# Substitutions in a minibinder against a YwqK family antitoxin

A tryptophan on a strand of the target lay at the heart of the modelled binding site, with hydrophobic and charged side chains around it. The target was a toxin-antitoxin system YwqK family antitoxin from Actinomycetes, possibly a single domain of it.

Target sequence: MTRNKAHEPRVGAAPESPNTLDDQGRKTGQWTEPDPHGGVMVGNYDESERHGTWRHYSLDGRLRSEGPYEHGVLHGTWTWYRANGALLQRGNIDRDVKHGRWERWDAQGRPLDAGEYDHGRKSGEWIAYNPDGTVKAVKQHRTKQ

Starting 63-residue minibinder: MSLADKLFTDENIKKLKKHLPDKAVKRLKEMAKNGASPFDLLDKIDESGYDHSSIIIWKFFYQ

Co-folded model of the target and the binder:
């Protein structure tokens, strides 16, 4: 069974947004935009750069991703969901690269693996799981100083 | 102009090649032409050994 913690908000149509341009024609404030790959995207712009929490919804209104940008760069904790609502991945990002704790799940919502990244490279202990939840493998990755 | 053509301009290909070999960029373009979603690519890229660049690749599709 997969828990989708981000599903608790009312799921439906994405919120309406003002879709405002500033006096120089740049995107500002909250925007709702079509996702060119299907669905809608909602978040804030500052001077046409994504800033703050952005959410992607599928056409049926389900949340597909959520996480912050800081002036056009991904940062902080990001969560991705599969089309069926199960978690896909969750982890920490520093300036557009994986950094910190990361967790992945399979298509049935079961843990797949987890561990740490150090600026885009796996670091320390990584644990992979069998479908029954038992440990499949443990791999040690070099920690960089 | 297809979505893949809008994404895989010469300039954008140069950006991708900073992180990926030519073979991987060709594969990404093919997958985009066949309608693969960025969520599918994120999942598959981690399995293909390019996970150090997976966020940049996901961002590329939402530029």
């Amino acid at each position: 069974m997969t828990r989708n913690k981000a599903h608790e908000p009312r799921v439906g149509a994405a919120p309406e947004s003002p879709n405002t341009l500033d006096d120089q024609g740049r995107k500002t404030g909250q925007w709702t935009e079509p996702d060119p790959h299907g669905g809608v995207m909602v978040g804030n712009y500052d001077e046409s750069e994504r800033h703050g929490t952005w959410r992607h919804y599928s056409l049926d209104g389900r949340l597909r991703s959520e996480g912050p940008y800081e002036h056009g760069v991904l940062h902080g904790t990001w969560t991705w969901y599969r089309a069926n609502g199960a978690l896909l991945q969750r982890g920490n990002i520093d300036r557009d690269v994986k950094h910190g704790r990361w967790e992945r799940w399979d298509a049935q919502g079961r843990p797949l693996d987890a561990g740490e990244y150090d600026h885009g490279r796996k670091s320390g202990e990584w644990i992979a799981y069998n479908p029954d939840g038992t440990v499949k493998a443990v791999k040690q990755h070099r920690t960089k100083q | 102009m297809s979505l893949a053509d809008k994404l895989f301009t010469d300039e954008n290909i140069k950006k991708l090649k900073k992180h990926l070999p030519d073979k991987a960029v060709k594969r990404l373009k093919e997958m985009a032409k066949n309608g693969a979603s960025p969520f599918d690519l994120l999942d598959k890229i981690d399995e293909s050994g390019y996970d150090h660049s997976s966020i940049i690749i996901w961002k590329f599709f939402y530029q």

All structures and rankings here were predicted by computer, and none was measured in an assay. The binder faced that tryptophan, target W80, with helices 4 and 5. Each variant was made from and compared with the template, the best design so far. Substitutions always refer to the binder.

## 1. L3Y, F61N, Y62T

This variant ranked far lower than the starting design. In the template, all three positions touched target H37, and binder Y62 also hydrogen-bonded to target D35. The variant could not be placed reliably, perhaps because helix 5 had lost both aromatic rings near its end.

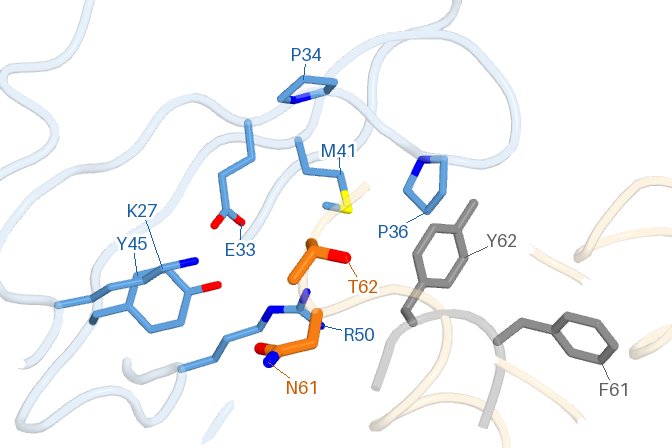
Y62T and F61N laid onto the template's pose near target P36, M41 and R50, with old side chains gray, new ones orange and target residues blue. These views use one predicted model apiece and draw its polar contacts as dashes; the text goes by what most predictions agree on, which may be fewer bonds.

## 2. P38Y, F39N, D51Y, H52N

Together, these substitutions ranked far lower. Binder F39 in helix 4 had rested against target R64, S65 and W80, while loop residue D51 had hydrogen-bonded to target Y117. No dependable complex emerged to show which change mattered.

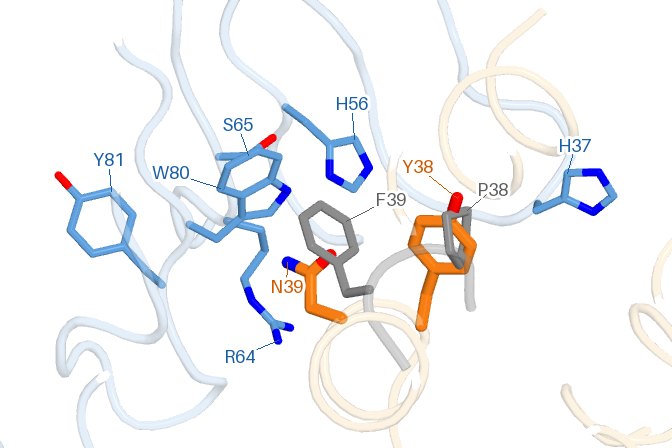
F39N and P38Y with target H37, R64, S65 and W80.

## 3. I55S

I55S alone sent the design far lower. The helix 5 isoleucine had nestled among target L74, W80, I93, D96 and K98. Small, polar serine probably could not fill this largely hydrophobic patch, and the binder's placement became uncertain.

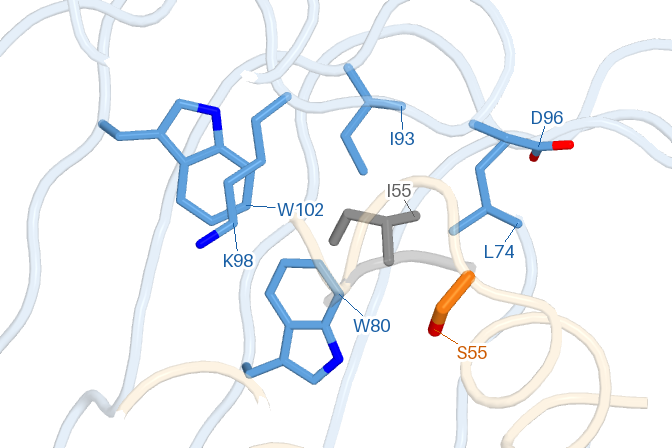
I55S on the template's pose, among target L74, W80, I93 and W102.

## 4. L3F, D43T, F61L, Y62E

This combination also ranked far lower. It removed the salt bridge from binder D43 to target R82 and put a carboxylate where a ring had met target D35. Charge repulsion was plausible, though no trustworthy pose confirmed it.

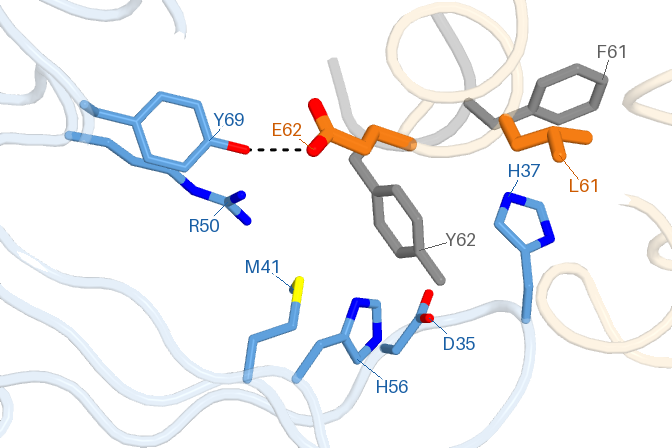
Y62E and F61L beside target D35, H37, M41 and H56.

## 5. Y62F

Y62F ranked far higher and became the template. The ring still lay against target D35, M41 and H56, and the backbone still hydrogen-bonded to target R50. The hydroxyl's bond to target D35 disappeared, as did contact with target H37. The site apparently suited a plain aromatic ring, perhaps because that bond did not repay the cost of stripping water from the hydroxyl.

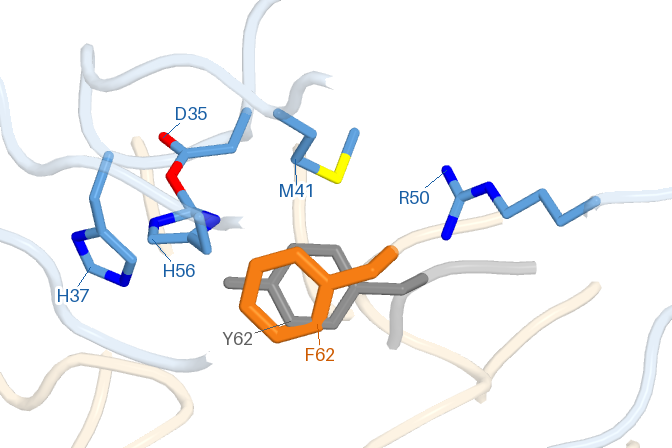
Y62F with target D35, H37, M41, R50 and H56.

## 6. F39Y, H52E, W58Y

Against the new template, this variant ranked far lower. Both tyrosines gained hydrogen bonds to target S65, but binder L42 lost contact with target W80, and binder I55 with target W102. The smaller ring at 58 may have fitted less snugly against target W78 and W80, although it was not tested alone.

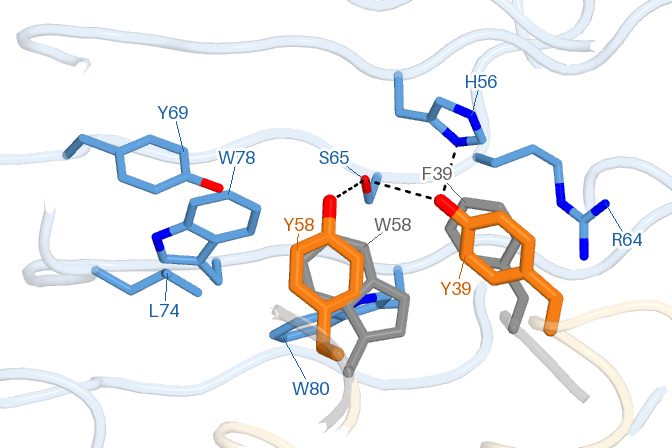
W58Y and F39Y near target H56, S65, W78 and W80.

## 7. P38N, D46S, D51N

These changes left the design far lower, with no settled pose. Binder D46 had formed a salt bridge with target K98 and a hydrogen bond with target Q89. Removing two acids may have spoiled the match to this basic part of the target.

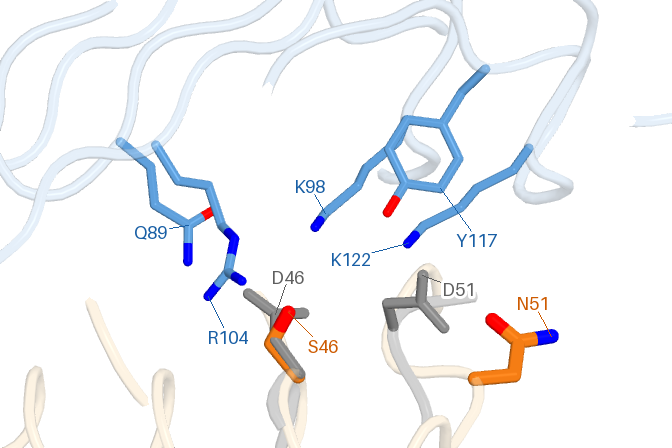
D51N and D46S on the template's pose, with target Q89, K98 and Y117.

## 8. L7I, E30K, D51P, I56Q

The ranking fell far lower with this set. Binder P51 gave up the hydrogen bond to target Y117, although its backbone bonded to target K98. Binder I7 and Q56 only grazed target H37 and D96, respectively, and position 30 stayed off the interface. Several small losses may have added up.

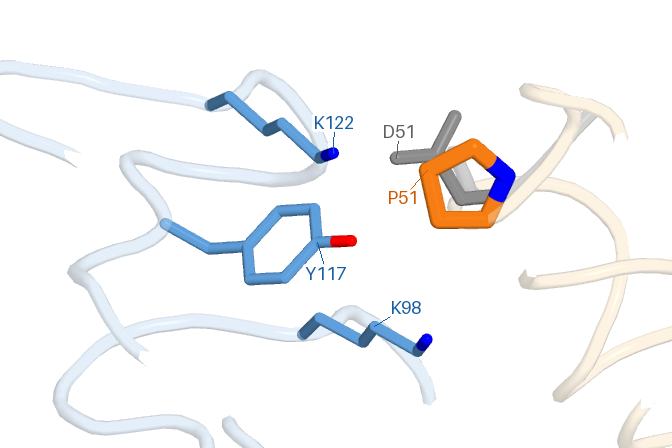
D51P beside target K98, Y117 and K122.

## 9. V25I, F39Y, E47D, H52E

This variant ranked higher, and all four substitutions were carried forward. In helix 4, D47 formed a salt bridge with target R104, which the longer glutamate had scarcely reached. Binder Y39 and E52 kept their predecessors' contacts, and I25 had no steady partner. The bridge was the likeliest explanation, though it was not isolated. Because F39Y and H52E were tolerated here, W58Y became the main suspect in variant 6.

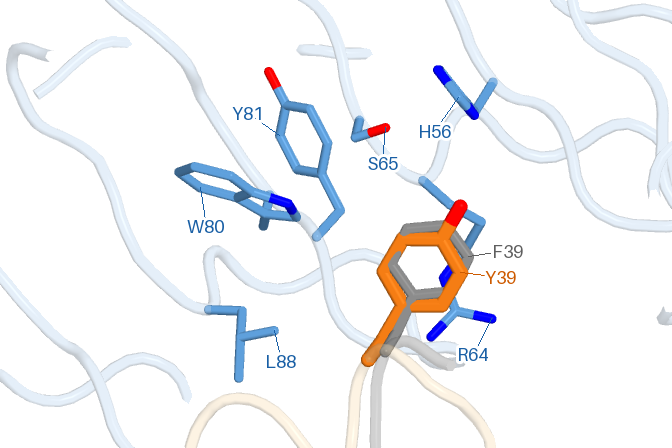
F39Y with target R64, S65 and W80.

## 10. K6Y, D51I, E52D, S54A

These four together ranked far lower and gave no credible pose. Isoleucine could not reproduce the side-chain hydrogen bond from binder D51 to target Y117, but the neighbouring changes could also have disturbed the loop leading into helix 5.

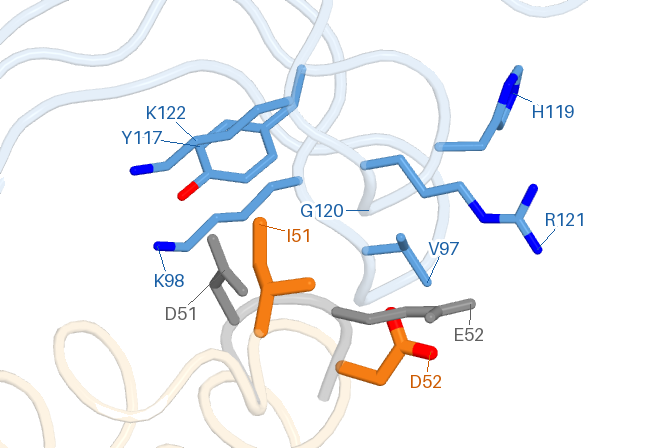
D51I and E52D on the template's pose, near target K98, Y117 and G120.

## 11. D51E

D51E ranked about level with the template and was not kept. Glutamate still touched target Y117 but no longer hydrogen-bonded to it. That bond therefore seemed dispensable, at least while the negative charge remained.

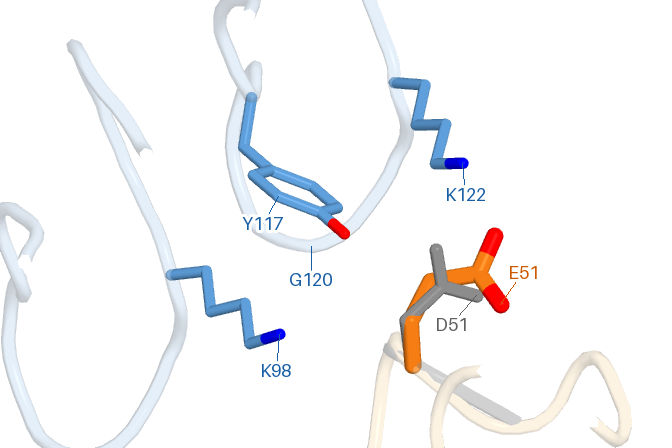
D51E with target K98, Y117, G120 and K122.

## 12. P38T, E52Y, F62H, Q63W

This set came out far lower, with its placement unresolved. Histidine put a more polar ring where binder F62 had met target D35, M41 and H56. That fitted a preference for a nonpolar ring, although the other substitutions may have contributed.

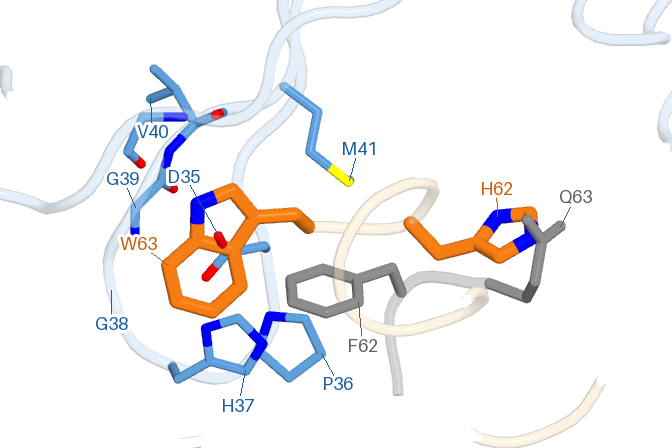
F62H and Q63W on the template's pose, near target D35, P36, H37 and M41.

## 13. L42Y, E52Y, W58K, F62T

A far lower ranking followed these substitutions. Binder W58 had spanned target H56, S65, L74, W78 and W80, and binder L42 had also touched that last tryptophan. Losing the rings at 58 and 62 probably removed much of helix 5's packing, and no convincing complex was predicted.

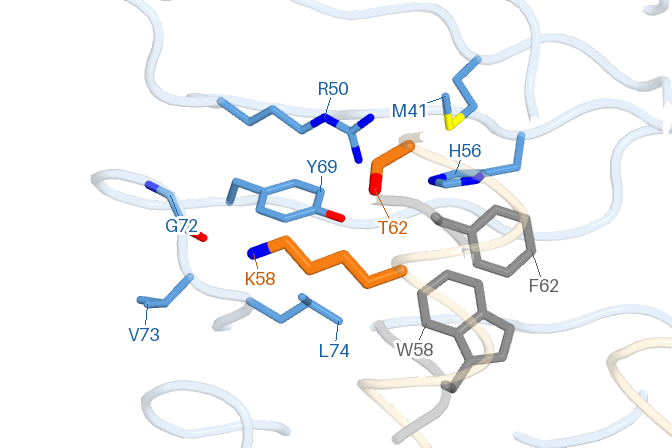
W58K and F62T on the template's pose, with target M41, H56, Y69 and L74.

## 14. K6L, D46W, I55E

This variant ranked far lower and could not be positioned reliably. D46W removed the salt bridge to target K98, while I55E put a charge where isoleucine had met target W80, I93 and W102. The result echoed I55S without isolating position 55.

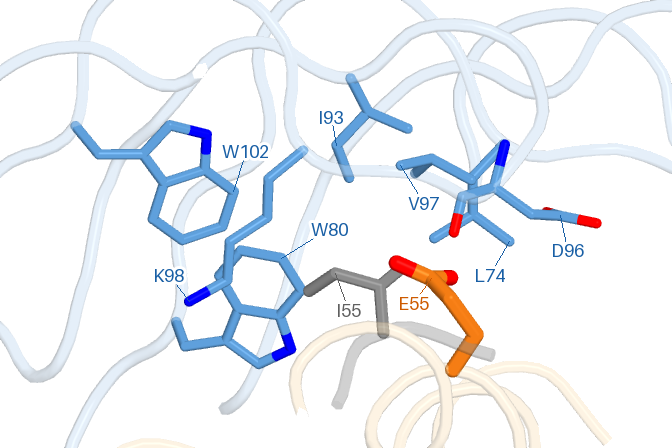
I55E on the template's pose, among target W80, I93, D96 and W102.

## 15. L3F, D46H, K59A

With these changes the design ranked far lower, and its pose shifted. Binder H46 kept the hydrogen bond to target Q89 but lost the bridge to target K98. Alanine at 59 gave up lysine's salt bridge to target D96, hydrogen bond to the target G72 backbone and contact with target L74. Binder D43 and D47 also lost their bridges to target R104, and new packing apparently did not compensate.

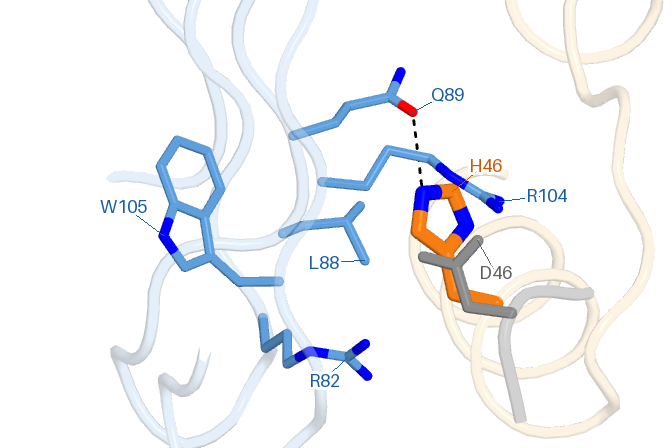
D46H near target L88, Q89 and R104, with the old binder laid onto the new pose.

## 16. K59H

On its own, K59H ranked far lower, leaving the pose in doubt. Histidine is shorter than lysine and mostly neutral, so it probably could not engage both target D96 and the G72 backbone. Alanine in the previous variant likewise lacked that reach and charge.

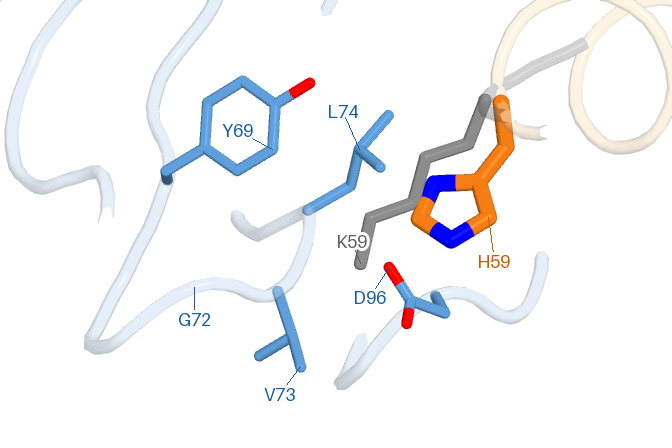
K59H with target G72, L74 and D96.

## 17. N12K, P38A, Q63E

This combination ranked higher and became the template. Binder A38 made a backbone hydrogen bond to target H37, plausibly because alanine has the amide hydrogen that proline lacks. Binder L3, K6 and F62 gained contact with target P36, although F62 lost its backbone bond to target R50. Binder K12 only brushed the target and E63 made no steady contact, so P38A was the likeliest contributor, though unproven.

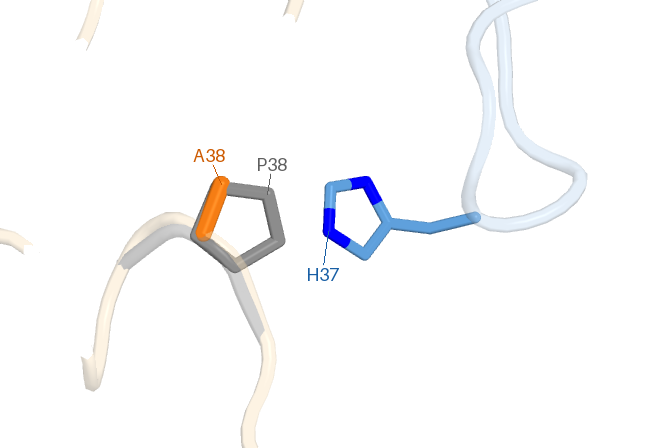
P38A beside target H37.

## The best design and what the predictions favored

Variant 17 was the best overall and ranked far higher than the start, with a confidently predicted interface. It carried N12K, V25I, P38A, F39Y, E47D, H52E, Y62F and Q63E.

Final sequence: MSLADKLFTDEKIKKLKKHLPDKAIKRLKEMAKNGASAYDLLDKIDDSGYDESSIIIWKFFFE

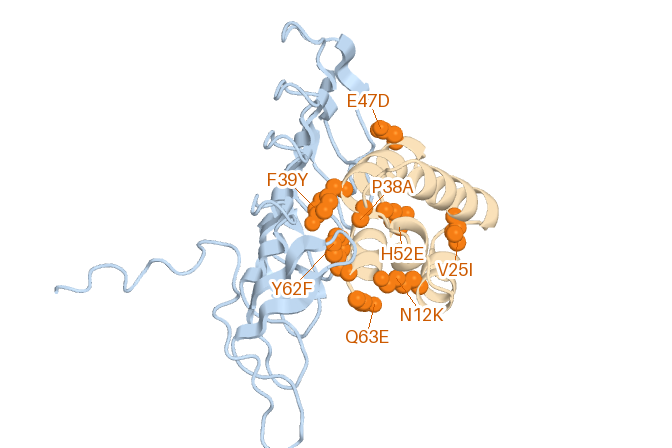
The final complex, with the target pale blue, the binder pale orange and side chains that differ from the start as orange spheres.

The predictions favored a hydrophobic face on binder helix 5: isoleucine at 55 and tryptophan at 58 around target W80, and phenylalanine at 62 against target M41 and H56. Beside these, they favored lysine at 59, reaching target D96 and G72. Single substitutions supported the choices at 55, 59 and 62, while the case for 58 rested on combined changes.

On helix 4, where the evidence also came from combinations, the preferred designs had an aromatic ring at 39 and leucine at 42 against target W80. Their aspartates at 43, 46 and 47 faced target R82, K98 and R104, and alanine at 38 allowed a backbone bond to target H37. Binder loop position 51 accepted either acid.

The predictions argued against polar side chains at 55 or 62, a smaller residue at 58, a short neutral one at 59, and removing the acids that faced the target's basic residues.